The RNA-binding protein KhpA from bacteria poses a problem of mixed chemistry. Its site spans helix and strand, with aliphatic side chains lying among lysines, an arginine and a glutamate, so a binder has to cover greasy surface without leaving buried polar groups unpaired. Every structure and binding effect described here was computed, and none was measured.

Target sequence: MTEARNSDPASLVEYIARSLVRNPDDVQVLPVKSPASLILELRVNKDDIGMIIGKGGRIAKAVRVLLNAISVKKIILDDGREERYQKVLLEIVDEA

Starting antibody Fv: VH: EVKLVESEGGLVQPGSSMKFSCTASGFFFDQYWMAWVRQVPGKGLEWVANIEGLSLYIDYLDSLKSRFIISRDNAKNILYLQMSSLKSEDTATYYCARSGSVGRGFYWGQGTTLTVSS VL: DIVMTQSQKFMSTSVGDRVSVTCKASQNINNFLAWYQQKPGQSPKALIYSASNRYSGVPDRFTGSGSGTDFTLTINNVQSEDLAYFCQQTYDFPFTFGGGTKLEIK

Predicted structure:
């Protein structure tokens, strides 16, 4: 049995977000599934949204480019099975 | 305020080409998926295509994929729809829309009408 | 393609009534359902996303409910301008729409 690696897309986004924000304990990444896409809903403290997006959107753009480029577009389920996707997408949730 | 303004529509003959543009303002254009949706008179709404903010993903209605091209110019905040080999069944009001990737609804422009008729 | 069915094309009602507009998906779409209002001569306006979440500025007399295949838009205190409502699935391409439900105000 292969142990889960800290390389899945949700863990990657969480690691990056926690490294950029003032309130890392408020970072949440919720995977949302559709037939072809894994959507990573990122919630952060409202005061940190600017840090995640970056000036001119450059940080969010970079994360989206990385997610498009990764070779491992999957999530590991609780029973150890893998689900694979053609797309991994970032949605930054900025609603109060 | 979010504002989406489609270019002027027209009357064209079957077999012609047409390009619509949509000028966006009031939001960070390259952060959002954009879409085209059409409304055929007497029928319903039909999603045509969408494009990711940096053009990393593009999706089409399969029946239109060979004739329609969606694109965007993020420097000018303009969304495009290039239509070729037009048919009478392409007659519709075309809406520019701001969307999400999946699970979000659309913010709609005012629409522009294409008529394809001999 | 995922077929979205709004079984009632027309519904008779009066100002002040409570009405429910239904939408059925041909397969499970989780909560990936949006509701739109369209007035004559206007483009659609978004009311609800993710089955139950109102967009900013949408009155709380509009409520969305349901998941899976069966969805409902409930309109409390119907107004004279409440004319037509469409659902849309946003689960899988193509993002298909219901045929619409028109309210006939008495």
């Amino acid at each position: 049995m292969t142990e889960a690696r800290n390389s899945d897309p949700a863990s990657l986004v969480e690691y990056i977000a926690r490294s950029l924000v003032r309130n890392p304990d408020d970072v949440q990444v919720l995977p949302v599934k559709s037939p072809a896409s894994l959507i990573l809903e990122l919630r952060v403290n409202k005061d940190d949204i600017g840090m995640i997006i970056g000036k001119g959107g450059r940080i969010a753009k970079a994360v989206r480019v990385l997610l498009n480029a990764i070779s491992v577009k999957k999530i590991i389920l609780d029973d150890g099975r893998e689900e694979r996707y053609q797309k991994v997408l970032l949605e930054i949730v900025d609603e109060a | 305020e979010v504002k989406l303004v489609e270019s002027e529509g027209g009357l064209v003959q079957p077999g012609s080409s047409m390009k619509f543009s949509c000028t966006a303002s009031g939001f960070f254009f390259d952060q959002y998926w954009m879409a085209w949706v059409r409304q055929v008179p007497g029928k319903g709404l039909e999603w045509v295509a969408n494009i990711e903010g940096l053009s990393l993903y593009i999706d089409y209605l399969d029946s239109l994929k060979s004739r329609f091209i969606i694109s965007r110019d993020n420097a000018k905040n303009i969304l495009y729809l290039q239509m070729s080999s037009l048919k009478s069944e392409d007659t519709a009001t075309y809406y520019c829309a701001r969307s999400g990737s999946v699970g979000r609804g659309f913010y709609w422009g005012q629409g522009t009408t294409l008529t394809v008729s001999s | 393609d995922i077929v979205m069915t709004q079984s009632q094309k027309f519904m008779s009602t009066s100002v002040g009534d409570r009405v429910s507009v239904t939408c059925k998906a041909s397969q499970n779409i989780n909560n990936f359902l949006a509701w739109y209002q369209q007035k004559p001569g206007q483009s659609p306006k978004a009311l609800i996303y993710s089955a139950s979440n109102r967009y900013s500025g949408v009155p709380d007399r509009f409520t969305g409910s349901g998941s899976g295949t069966d969805f409902t838009l409930t309109i409390n205190n119907v107004q004279s301008e409440d004319l037509a409502y469409f659902c849309q699935q946003t689960y899988d391409f193509p993002f298909t729409f219901g045929g619409g439900t028109k309210l006939e105000i008495k």

H: and L: mark the antibody's heavy and light chains, and residues without a prefix belong to the target. Numbering is sequential along each chain.

## Trial 1

All told, the variant with H:Y57Q, H:V102I and L:F32W was predicted to bind far more weakly than the starting design. Originally, H:Y57 in CDR-H2 hydrogen-bonded to N68 and lay against K87 and L89, H:V102 in CDR-H3 touched I39, and L:F32 in CDR-L1 touched V32. The variant had no reliable pose, so no single swap could be blamed.

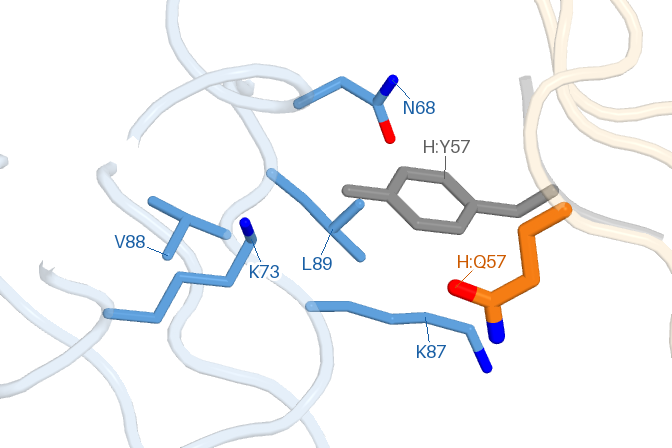
H:Y57Q is overlaid on the earlier pose near N68, K87 and L89, with the old side chain gray, the new one orange and target residues blue. Dashes in these pictures mark polar contacts in a single prediction; the text counts only contacts that most of the models share.

## Trial 2

Relative to the starting design, H:Y57F with L:Y49T greatly weakened the predicted association. Phenylalanine kept the ring but lacked the hydroxyl that could bond to N68, while the framework residue L:Y49 had only grazed E95. That made the hydroxyl the likelier cause, though no dependable complex emerged to check it against.

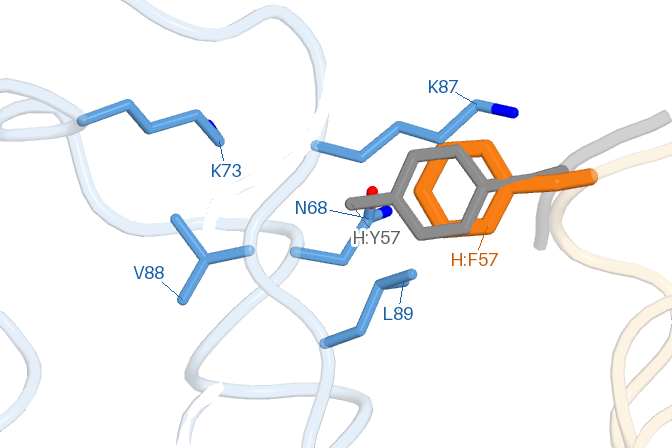
H:Y57F is shown beside N68, K87 and L89.

## Trial 3

Predicted binding by the H:V102P variant surpassed that of the starting design, making it the current lead. Proline kept valine's contact with I39 and also reached L89, while H:R104 gained a salt bridge to E41. The compact ring probably suited these aliphatic strand residues and may have steadied CDR-H3.

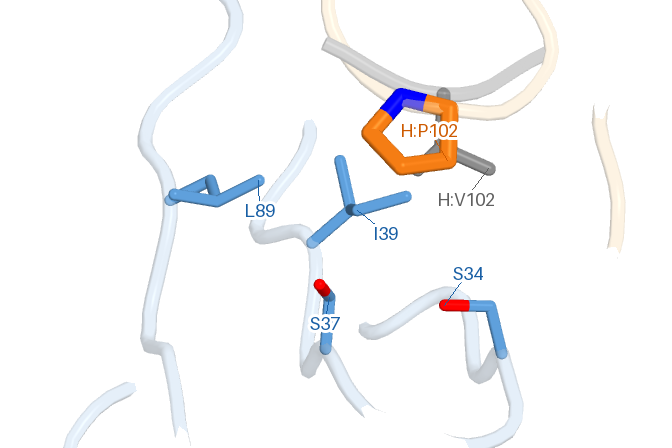
H:V102P is shown with S34, S37, I39 and L89.

## Trial 4

For L:Y91W in CDR-L3, the computed result was parity with the current lead. Tyrosine had rested on P35, whereas tryptophan covered S34 as well and made a backbone hydrogen bond to it. H:Q31 also gained a hydrogen bond to the G57 backbone. The extra contacts brought no clear benefit, and the swap was not kept.

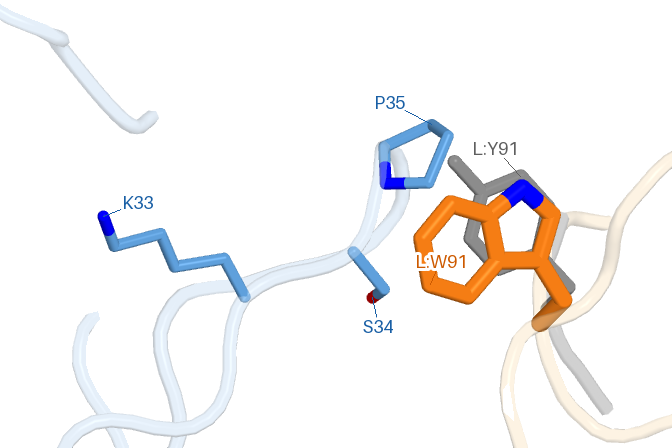
L:Y91W is shown next to K33, S34 and P35.

## Trial 5

Taken together, H:Q31F, L:D92N and L:F93D gave stronger predicted binding than the current lead, and all were carried forward. In CDR-H1, glutamine had only brushed the target, but phenylalanine settled against I53, G57, A60 and R64, with a backbone hydrogen bond to R64. In CDR-L3, L:N92 kept the P35 contact, and L:D93 formed a salt bridge with K87 where phenylalanine had had no steady partner. The bridge from H:R104 to E41 was lost.

Either the added burial or the new charge pair could have helped, but their contributions were not separated.

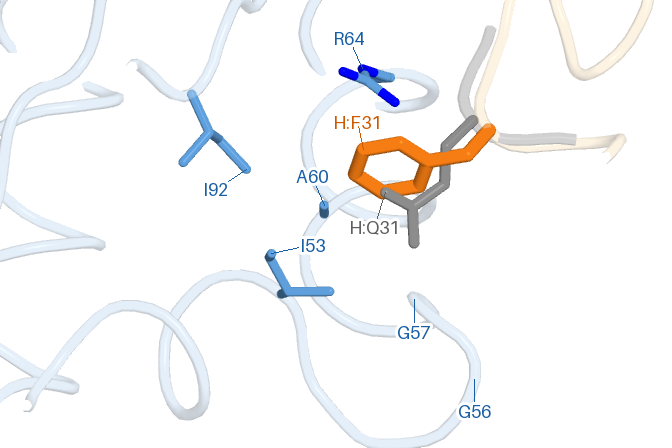
H:Q31F is shown among I53, G57, A60 and R64.

## Trial 6

Relative to the current lead, H:S101P strengthened the modelled association and was kept. Serine's hydrogen bond to E91 gave way to proline packing against the same residue, and the neighbouring H:P102 gained contacts with S34 and S37. Consecutive prolines may have held CDR-H3 in a shape that fitted the strands well enough to outweigh the lost bond.

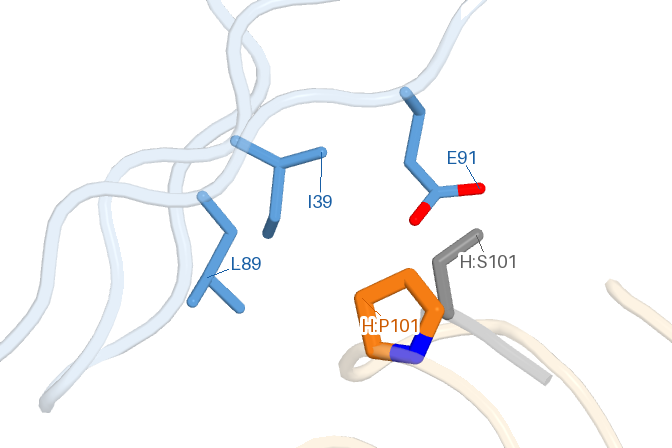
H:S101P is shown with I39, L89 and E91.

## Trial 7

Predicted binding by the H:Y57W variant trailed far behind that of the current lead. Tyrosine had hydrogen-bonded to both N68 and the V88 backbone. Tryptophan touched N68, Q86 and K87 but lost both bonds and the L89 contact. H:L56 also came away from R64, and L:Y91 from S34, suggesting that the larger ring disturbed the wider fit.

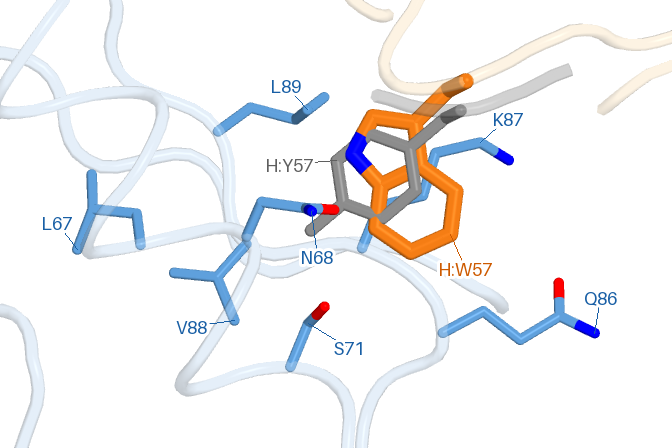
H:Y57W is shown with N68, Q86, K87, V88 and L89.

## Trial 8

For H:Y57F, H:P101A and L:Y91N, the computed result was a large loss against the current lead. The swaps removed the hydroxyl facing N68 and V88, the proline against E91, and the ring over S34 and P35. Any of these could have mattered, and the variant could not be placed with confidence.

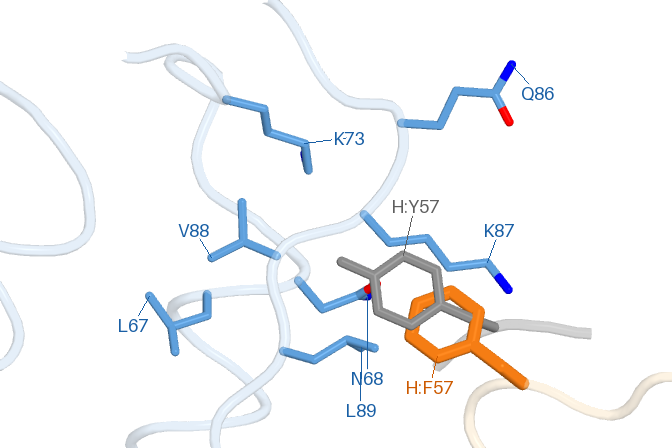
H:Y57F is shown near N68, V88 and L89.

## Trial 9

Overall, the variant with H:F31L, H:Y57N and H:P101S was expected to bind far more weakly than the current lead. It gave up aromatic rings at the A60 and N68 patches and reversed the favourable swap of trial 6. Reduced packing was a plausible cause, but there was no trustworthy pose to show it.

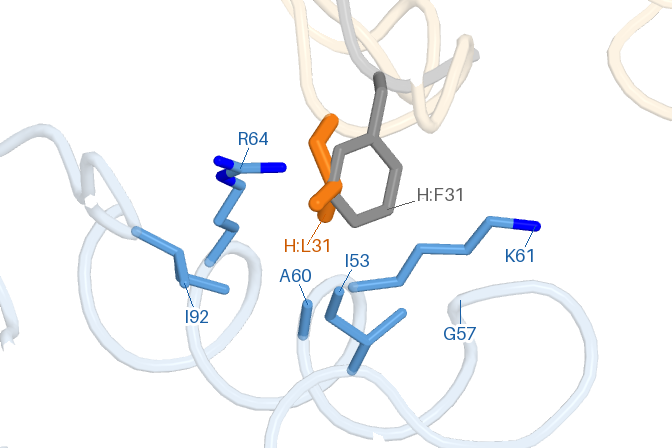
H:F31L is shown with G57, A60, K61 and R64.

## Trial 10

Compared with the current lead, H:F31D plus H:Y57F sharply weakened the predicted association and left the pose uncertain. Although K61 and R64 were nearby, aspartate may have been a poor substitute for a ring lying on G57 and A60. The missing tyrosine hydroxyl offered another explanation.

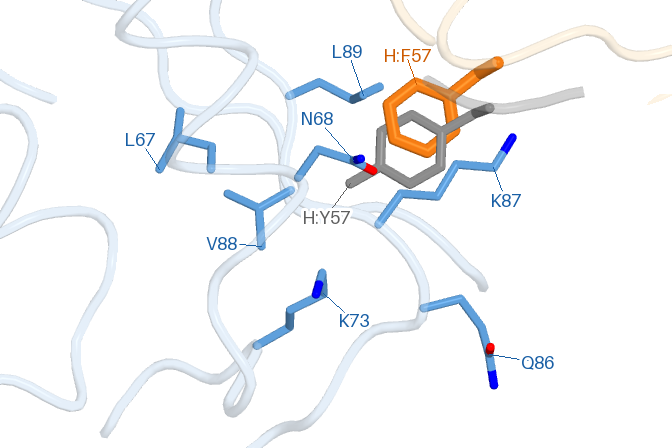
H:Y57F is shown alongside N68, K87 and V88.

## Trial 11

Modelled binding by the H:Y57M variant fell far short of the current lead's, with no well-defined complex. Methionine could reproduce neither tyrosine's flat face against K87 and L89 nor its hydrogen bonds to N68 and V88. Hydrophobicity alone was apparently not enough here.

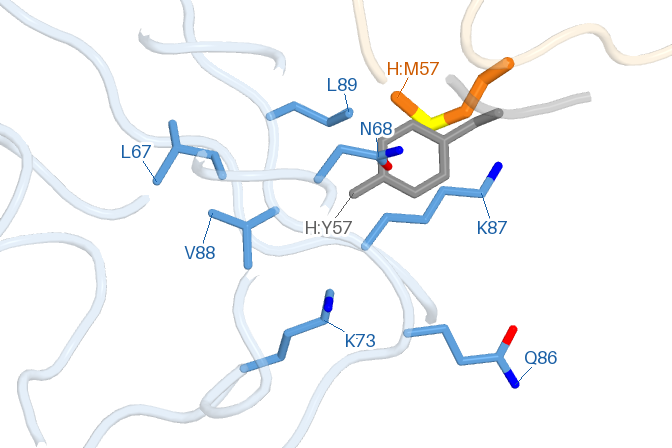
H:Y57M is shown with N68, K87, V88 and L89.

## Trial 12

For H:F31W, predicted binding came out about level with the current lead, so phenylalanine stayed. Tryptophan retained the A60 and R64 contacts and the backbone hydrogen bond, while trading G57 and K61 for I53 and I92. This patch seemed to accept either aromatic ring without rewarding extra size.

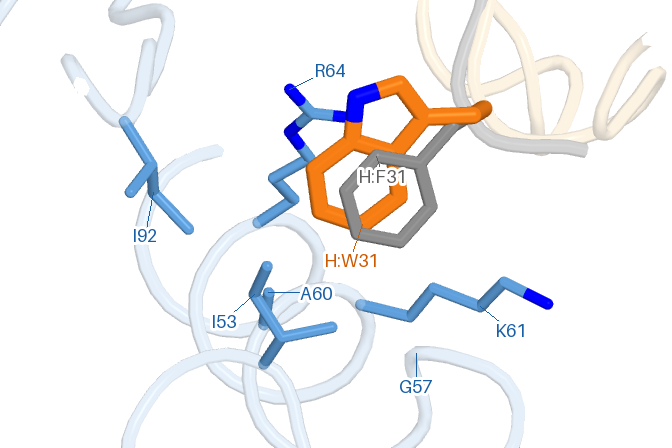
H:F31W is shown among I53, A60, R64 and I92.

## Trial 13

All told, the variant with H:L54F, H:Y57F and L:Y91W was predicted to bind much more weakly than the current lead. H:L54 in CDR-H2 had leaned on K61, and the new contacts could not be reliably assigned. Since L:Y91W had been tolerated earlier, suspicion fell on the missing hydroxyl or the added bulk near K61.

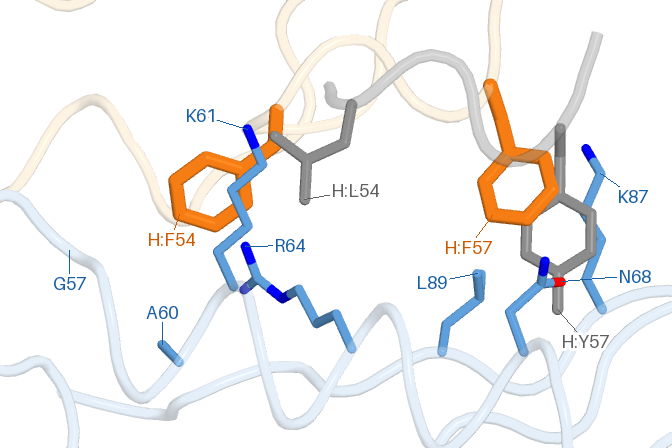
H:Y57F and H:L54F are shown with K61, R64, N68 and L89.

## Trial 14

Relative to the current lead, H:D59E with L:Y91V greatly weakened the computed association. H:D59 in CDR-H2 had formed a salt bridge with K87, and L:Y91 had covered S34 and P35. The longer acid might have misaligned that bridge, or valine might have covered too little, but no convincing pose was available to decide.

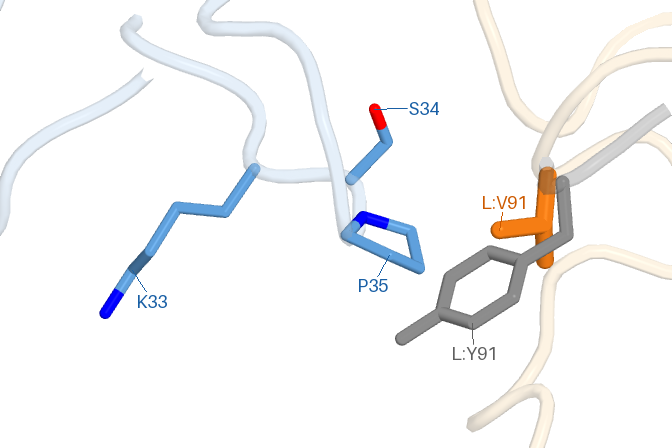
L:Y91V is shown beside K33, S34 and P35.

## Trial 15

Predicted binding by the L:Y91R variant lagged far behind that of the current lead, and its placement was unresolved. A flexible cation was probably a poor replacement for an aromatic face against S34 and P35, since proline rings tend to stack well on aromatics.

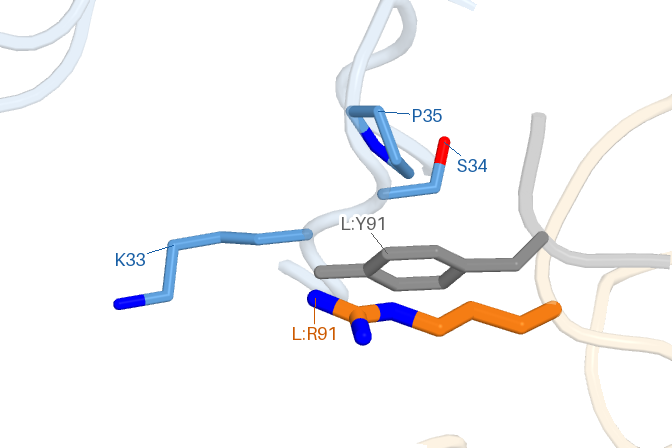
L:Y91R is shown with K33, S34 and P35.

## Trial 16

For H:R104K with L:Y91W, the result was a predicted gain in binding over the current lead, and both swaps were kept. Neither arginine nor lysine at this CDR-H3 position held a steady target contact, and tryptophan lay on S34 and P35 just as tyrosine had. The contacts therefore did not explain the gain. L:Y91W alone had been neutral, but in an earlier lead, so neither swap could take the credit.

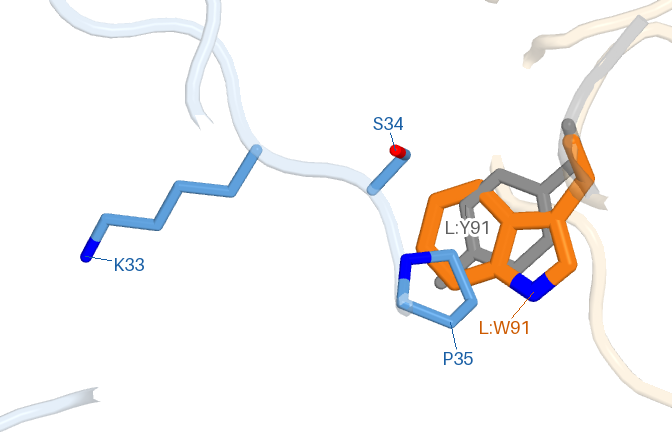
L:Y91W is shown near K33, S34 and P35.

## Trial 17

Overall, the H:D59L variant was predicted to bind far more weakly than the current lead. Leucine still touched K87 but could not form the salt bridge. H:W33 also lost its contact with K87, and H:L56 those with R64 and V65, suggesting that the charge pair had helped position the surrounding interface.

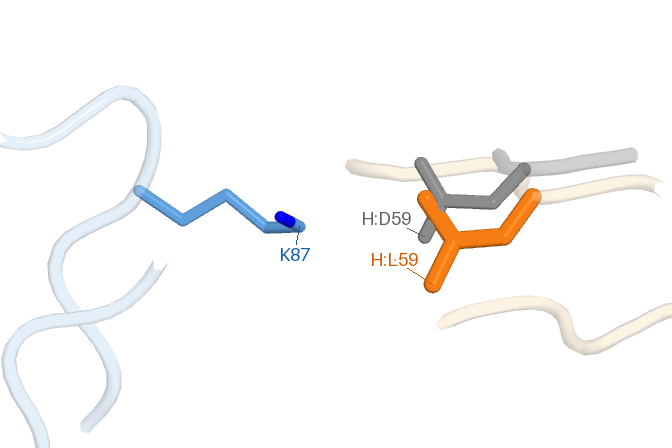
H:D59L is shown beside K87.

## The resulting design

The best design came from trial 16, and its predicted binding was far better than that of the start. It carried H:Q31F, H:S101P, H:V102P, H:R104K, L:Y91W, L:D92N and L:F93D.

Final sequence: VH: EVKLVESEGGLVQPGSSMKFSCTASGFFFDFYWMAWVRQVPGKGLEWVANIEGLSLYIDYLDSLKSRFIISRDNAKNILYLQMSSLKSEDTATYYCARSGPPGKGFYWGQGTTLTVSS VL: DIVMTQSQKFMSTSVGDRVSVTCKASQNINNFLAWYQQKPGQSPKALIYSASNRYSGVPDRFTGSGSGTDFTLTINNVQSEDLAYFCQQTWNDPFTFGGGTKLEIK

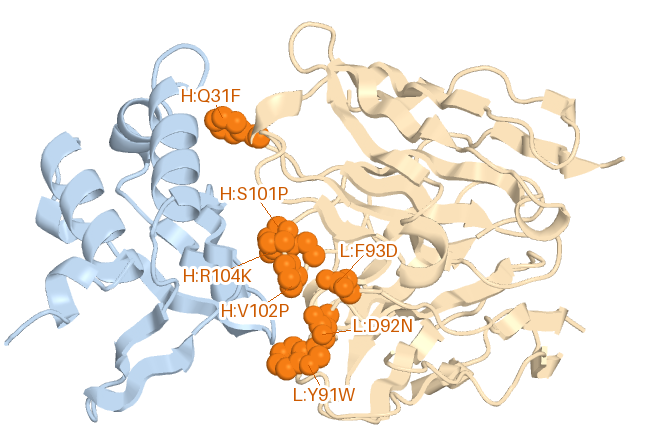
The whole final complex is shown with the target pale blue, the binder pale orange and the side chains that differ from the start as orange spheres.

## What this target wants

The predictions favoured keeping H:Y57, whose ring lay on K87 and L89 while it hydrogen-bonded to N68 and the V88 backbone, along with H:D59 as an acidic partner for K87. They also favoured prolines at H:101 and H:102 against the strands around I39, and aromatic side chains at H:31 over the helix (phenylalanine or tryptophan) and at L:91 over P35 (tyrosine or tryptophan). The salt bridge from H:D30 to K61 and packing by H:W33, H:L54, H:L56 and L:N92 completed the interface, though none of these was tested alone.

The computed results argued against leucine at H:59, arginine at L:91 and, less directly, small side chains at L:91. Above all, they argued against replacing H:Y57. Every variant lacking it fared far worse, although phenylalanine there was only ever tried alongside other swaps.